Student: Which surface of the target, a glutaredoxin family protein, does this nanobody cover?

The target sequence is: MGDGAAPRDADARRRLRPRRAAGRGGDRHAGHLPVAEVVLYHAEGCHLCERARGVVAGLRGELGFELREVDITGDPALEAEYRQWLPVVEIDGRRRFTYYVQPDAFRRAVAQAGR

The starting nanobody is: EVQLVESGGGLVQAGDSLRLSCTASGRTSDRVLVAWFRQAPGKEREFVSVILMDDGISDYADSVRGRFSISADSAKNTVYLQMNSLKPEDTAVYYCAVPLEPPDGGSYDPAPSFHWGQGTQVTVSS

Tutor: It covers the helix bearing H47, L48 and R51, a helical patch around W85, and a strand running through R95 to T98 into the loop at Y99 and Y100. Nanobody numbering is sequential along the chain. All structures and changes in binding here are computed predictions, not measurements.

Student: The binder's P110, in CDR3, makes a backbone hydrogen bond to target R95. Could P110R cost it some grip?

Tutor: No, the predicted grip tightens. The pose shifts, the R95 bond survives, and arginine forms a salt bridge with target E81. That charge pairing probably explains the gain. This mutant becomes the running best.

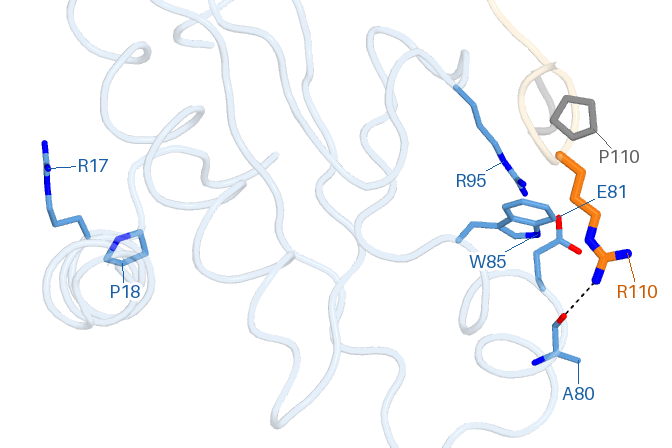
P110R near target E81, W85 and R95, with the old side chain gray, the new one orange and target residues blue. Each close-up shows one of several predicted models, with close polar atoms joined by dashes; a bond that most other predictions lack is treated as absent in the text.

Student: Y108 in CDR3 lies along target R95 to T98, pairing backbones with R95 and hydrogen bonding to the backbone of F97 and T98. Where does Y108W stand against the running best?

Tutor: Behind it in predicted binding. Tryptophan keeps R95 and R96 but loses F97 and T98, and a new salt bridge from binder D104 to target R108 doesn't compensate. The larger ring, lacking tyrosine's hydroxyl, probably fits poorly.

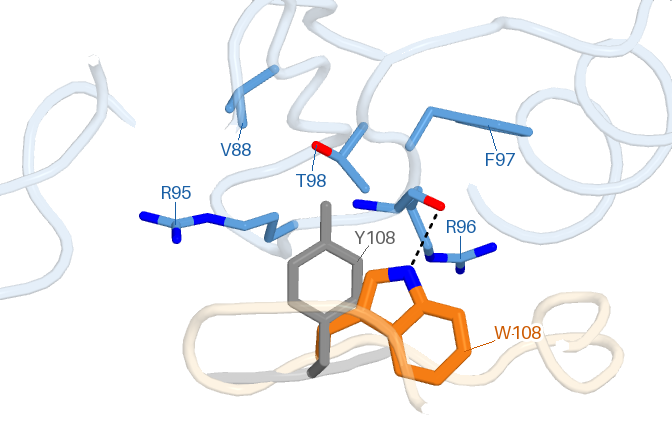
Y108W beside target R95, R96, F97 and T98.

Student: I57 in CDR2 rests against target H47, L48 and R51. Can I order I57Y without worrying about losing binding?

Tutor: No, binding likely drops sharply. No reliable pose emerges, so I can only suggest that the ring is too bulky against this helix.

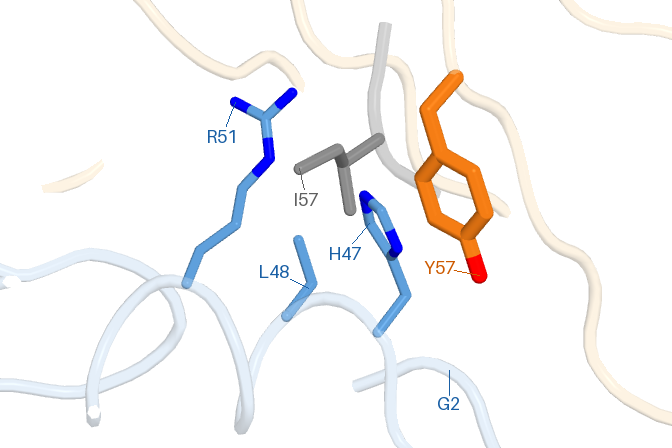
I57Y with target H47, L48 and R51.

Student: The backbone of G106, in CDR3, hydrogen bonds to target R96. Might G106F bind more poorly?

Tutor: Yes, poorer binding is expected. Phenylalanine touches target R96 and Q112, but the hydrogen bond goes, the pose shifts, and binder Y108 loses R96 and F97. Accommodating the ring seems to displace the loop.

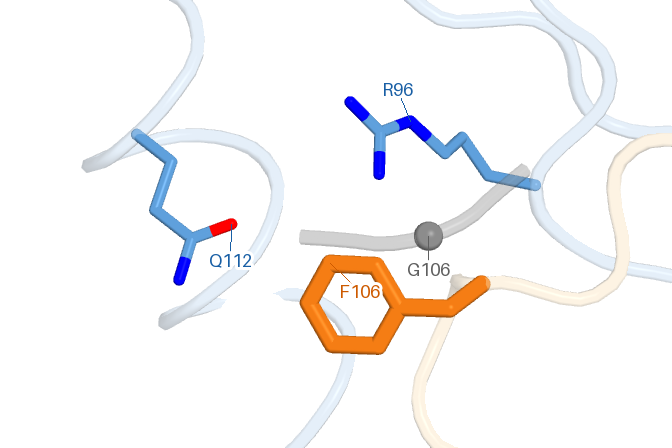
G106F near target R96 and Q112.

Student: L33 in CDR1 contacts target Y99. Sort L33V into a bin: stronger binder, weaker binder or no change.

Tutor: Stronger binder, as predicted. Valine reaches both Y99 and Y100, and binder G105 gains a backbone hydrogen bond to target Q112. Perhaps the shorter side chain lets the tyrosines settle closer. L33V joins P110R in the running best.

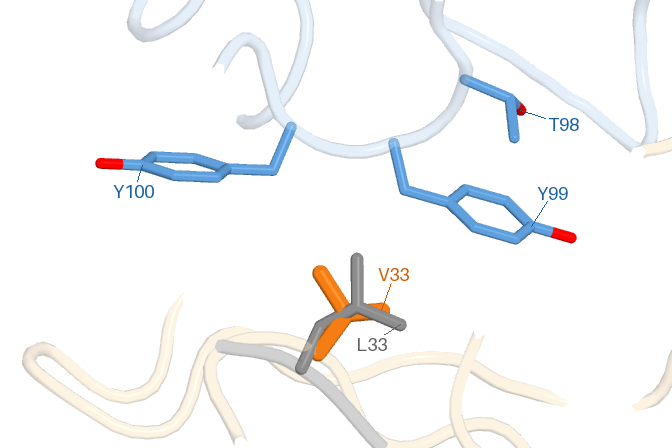
L33V beside target T98, Y99 and Y100.

Student: G105 in CDR3 now has that bond to Q112. Good or bad for binding: G105A?

Tutor: Neither, by the prediction. Alanine only grazes target R96 and Q112, the bond disappears, and binder Y108 loses its packing on T98. Those contacts alone seem to matter little. Glycine stays.

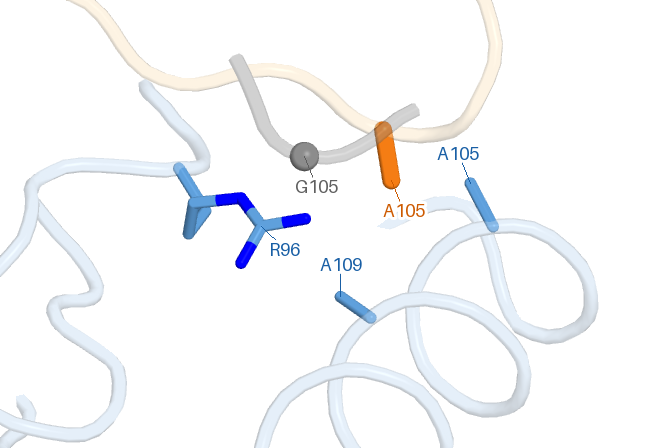
G105A near target R96, A105 and A109, with the old binder laid onto the new pose.

Student: Back to I57, against target H47, L48 and R51. Could I57L cost some grip?

Tutor: No, the modelled grip stays about as before. Leucine keeps H47 and R51 but loses L48. Similar size and greasiness probably make it an adequate stand-in, but it isn't carried forward.

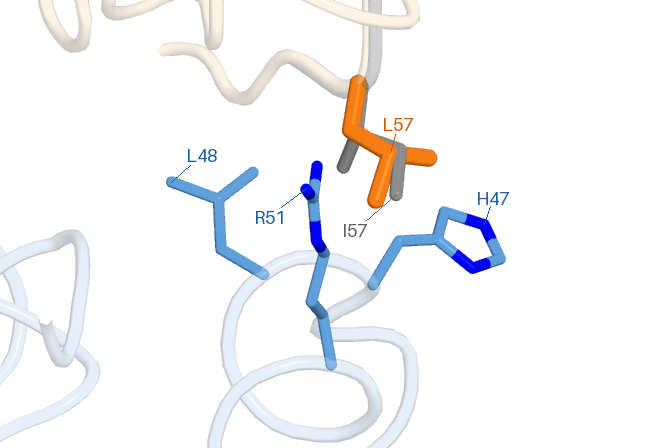
I57L against target H47, L48 and R51, with the old binder laid onto the new pose.

Student: Y108 still lies along target R95 to T98, with the same hydrogen bonds. With L33V present, where does Y108W stand?

Tutor: Far behind the running best in predicted binding, with no trustworthy pose. Tryptophan fares badly in both backgrounds, suggesting that this site needs tyrosine's shape or hydroxyl.

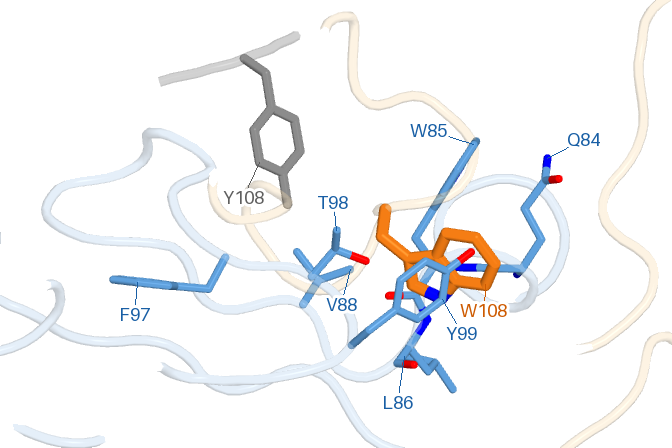
Y108W near target W85, F97, T98 and Y99, with the mutant laid onto the earlier pose.

Student: L52 in CDR2 touches target L48, R51 and Y100. Can I order L52V without losing binding?

Tutor: Yes, predicted binding should hold steady. Valine gives up R51 but keeps L48 and Y100, apparently the more useful hydrophobic partners. The running best retains leucine.

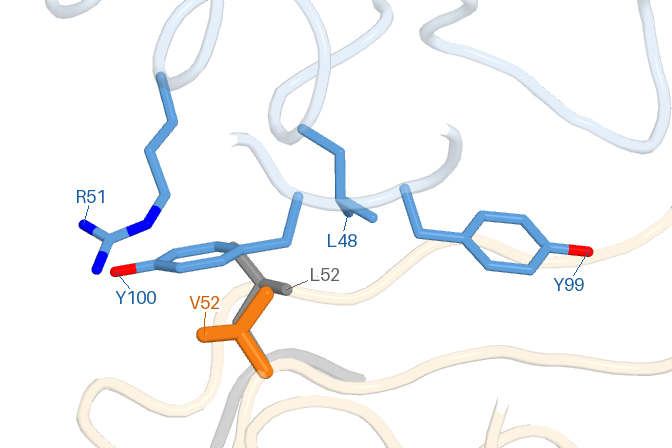
L52V among target L48, R51, Y99 and Y100.

Student: S107 in CDR3 sits against target R94. Might S107K be expected to bind more poorly?

Tutor: Yes, weaker binding is predicted. Lysine still touches R94, but the pose shifts and hydrogen bonds vanish from binder G105, G106 and Y108 to target Q112, R96 and F97, respectively. A long, positive side chain beside a run of arginines may push the loop away.

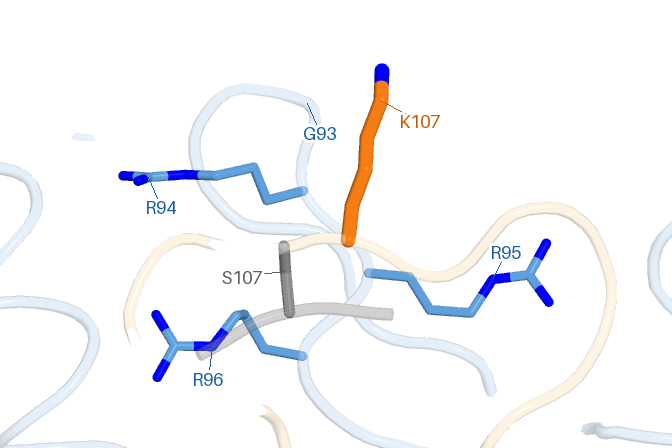
S107K beside target R94, R95 and R96.

Student: D104 in CDR3 forms a salt bridge with target R108. Which bin for D104G: stronger, weaker or no change?

Tutor: No real change is predicted. Glycine makes no lasting contact, and binder G105 switches its hydrogen bond from target Q112 to R96. The bridge may be worth little, or the rearrangement may offset its loss. Aspartate stays.

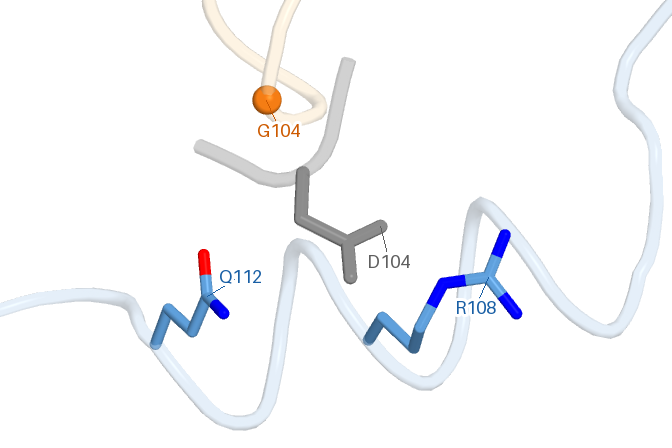
D104G near target R108 and Q112.

Student: I57 still contacts target H47, L48 and R51. Good or bad for binding: I57T?

Tutor: Good, in the prediction. Threonine keeps H47 and L48 and releases R51, which binder D55 now nestles against. A smaller, more polar residue may leave room for that charged pair, which would also fit leucine's indifference and tyrosine's penalty. I57T enters the running best.

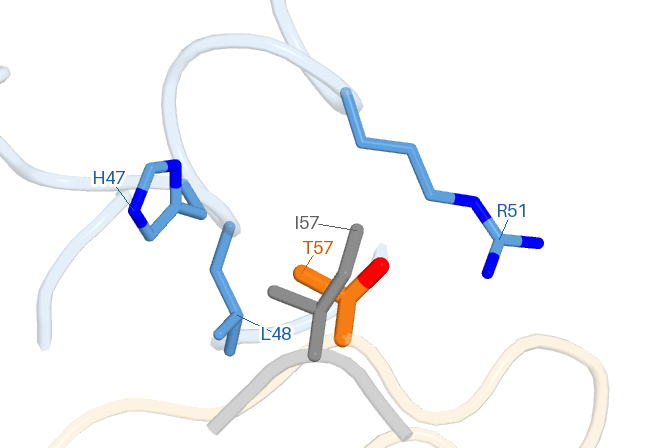
I57T against target H47, L48 and R51.

Student: L52 still lies against target L48, R51 and Y100. Could L52D cost the binder some grip?

Tutor: Yes, the predicted grip loosens greatly. Aspartate forms a salt bridge with R51 but abandons L48 and Y100. Binder D54 loses its own bridge to R51, V32 loses Y100, and binder R31 comes close to the like-charged R51. Since valine is tolerated, the likely problem is putting charge into a hydrophobic contact.

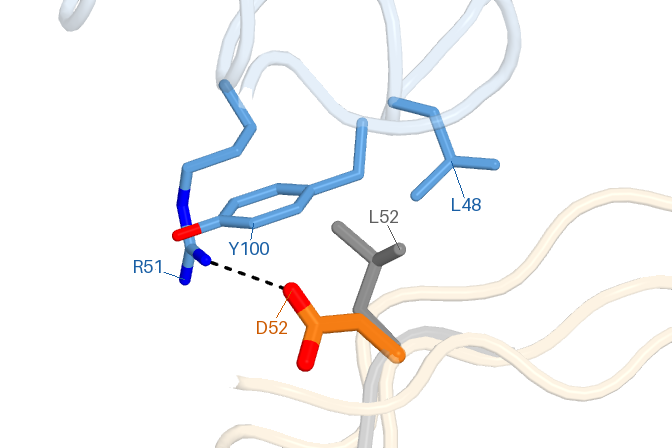
L52D near target L48, R51 and Y100, with the old binder laid onto the new pose.

Student: G106 has its backbone bond to target R96. Where does G106T stand relative to the running best?

Tutor: About level in predicted binding, so glycine stays. Threonine preserves the bond, and binder R110 adds one to the backbone of target A80. A modest side chain seems to fit where phenylalanine doesn't.

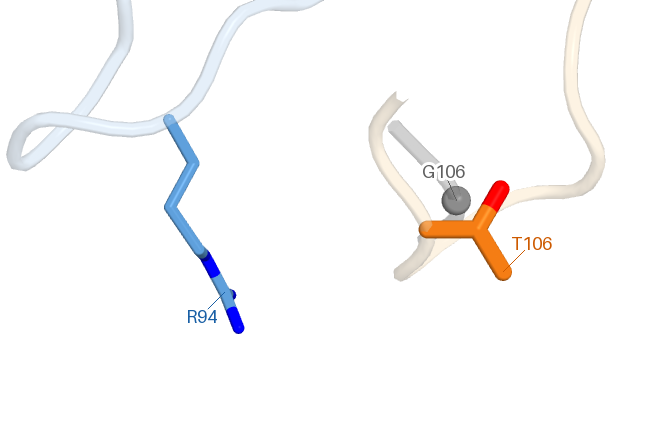
G106T near target R94.

Student: V50 in CDR2 touches target L48 and Y99. Can I order V50I without worrying about binding?

Tutor: No, a large drop is predicted. Isoleucine keeps both partners, and the only loss is binder D55's packing on target R51. The contacts don't explain so large an effect, though the site may simply be tight.

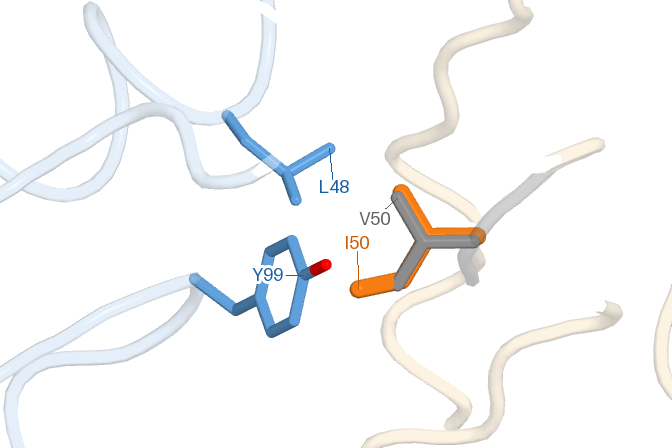
V50I beside target L48 and Y99.

Student: Which design comes out best overall?

Tutor: The one carrying L33V, I57T and P110R, with a confidently modelled interface and far better predicted binding than the start.

Its sequence is: EVQLVESGGGLVQAGDSLRLSCTASGRTSDRVVVAWFRQAPGKEREFVSVILMDDGTSDYADSVRGRFSISADSAKNTVYLQMNSLKPEDTAVYYCAVPLEPPDGGSYDRAPSFHWGQGTQVTVSS

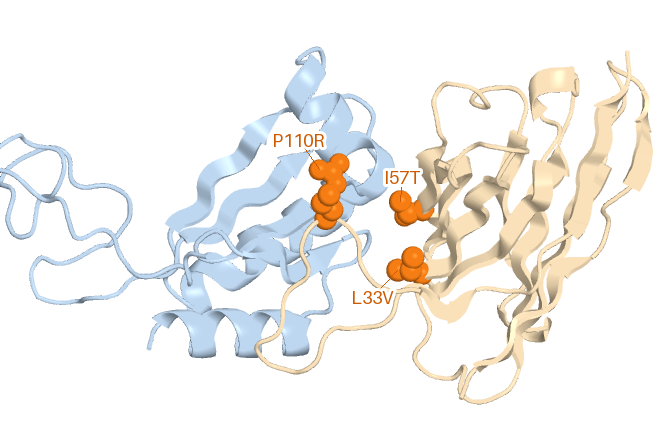
The final complex, with the target pale blue, the binder pale orange and the side chains that differ from the start as orange spheres.

Student: So what does this target want from a binder?

Tutor: The predictions favor a CDR3 laid along the target strand from R95 to T98, anchored by tyrosine at binder position 108, with arginine at 110 reaching target E81. Binder A111, P112, F114 and F37 cover target W85, though no substitution tests them.

Against target L48, Y99 and Y100, they favor compact hydrophobic side chains: valine at binder positions 33 and 50, and leucine or valine at 52. Threonine suits 57, beside target H47 and L48, while binder D54 and D55 pair with target R51. Positions 104 and 105 appear more forgiving.

They disfavor large rings at binder positions 57 and 106, tryptophan at 108, lysine at 107, isoleucine at 50, and aspartate at 52, where a new salt bridge appears not to repay the lost hydrophobic packing.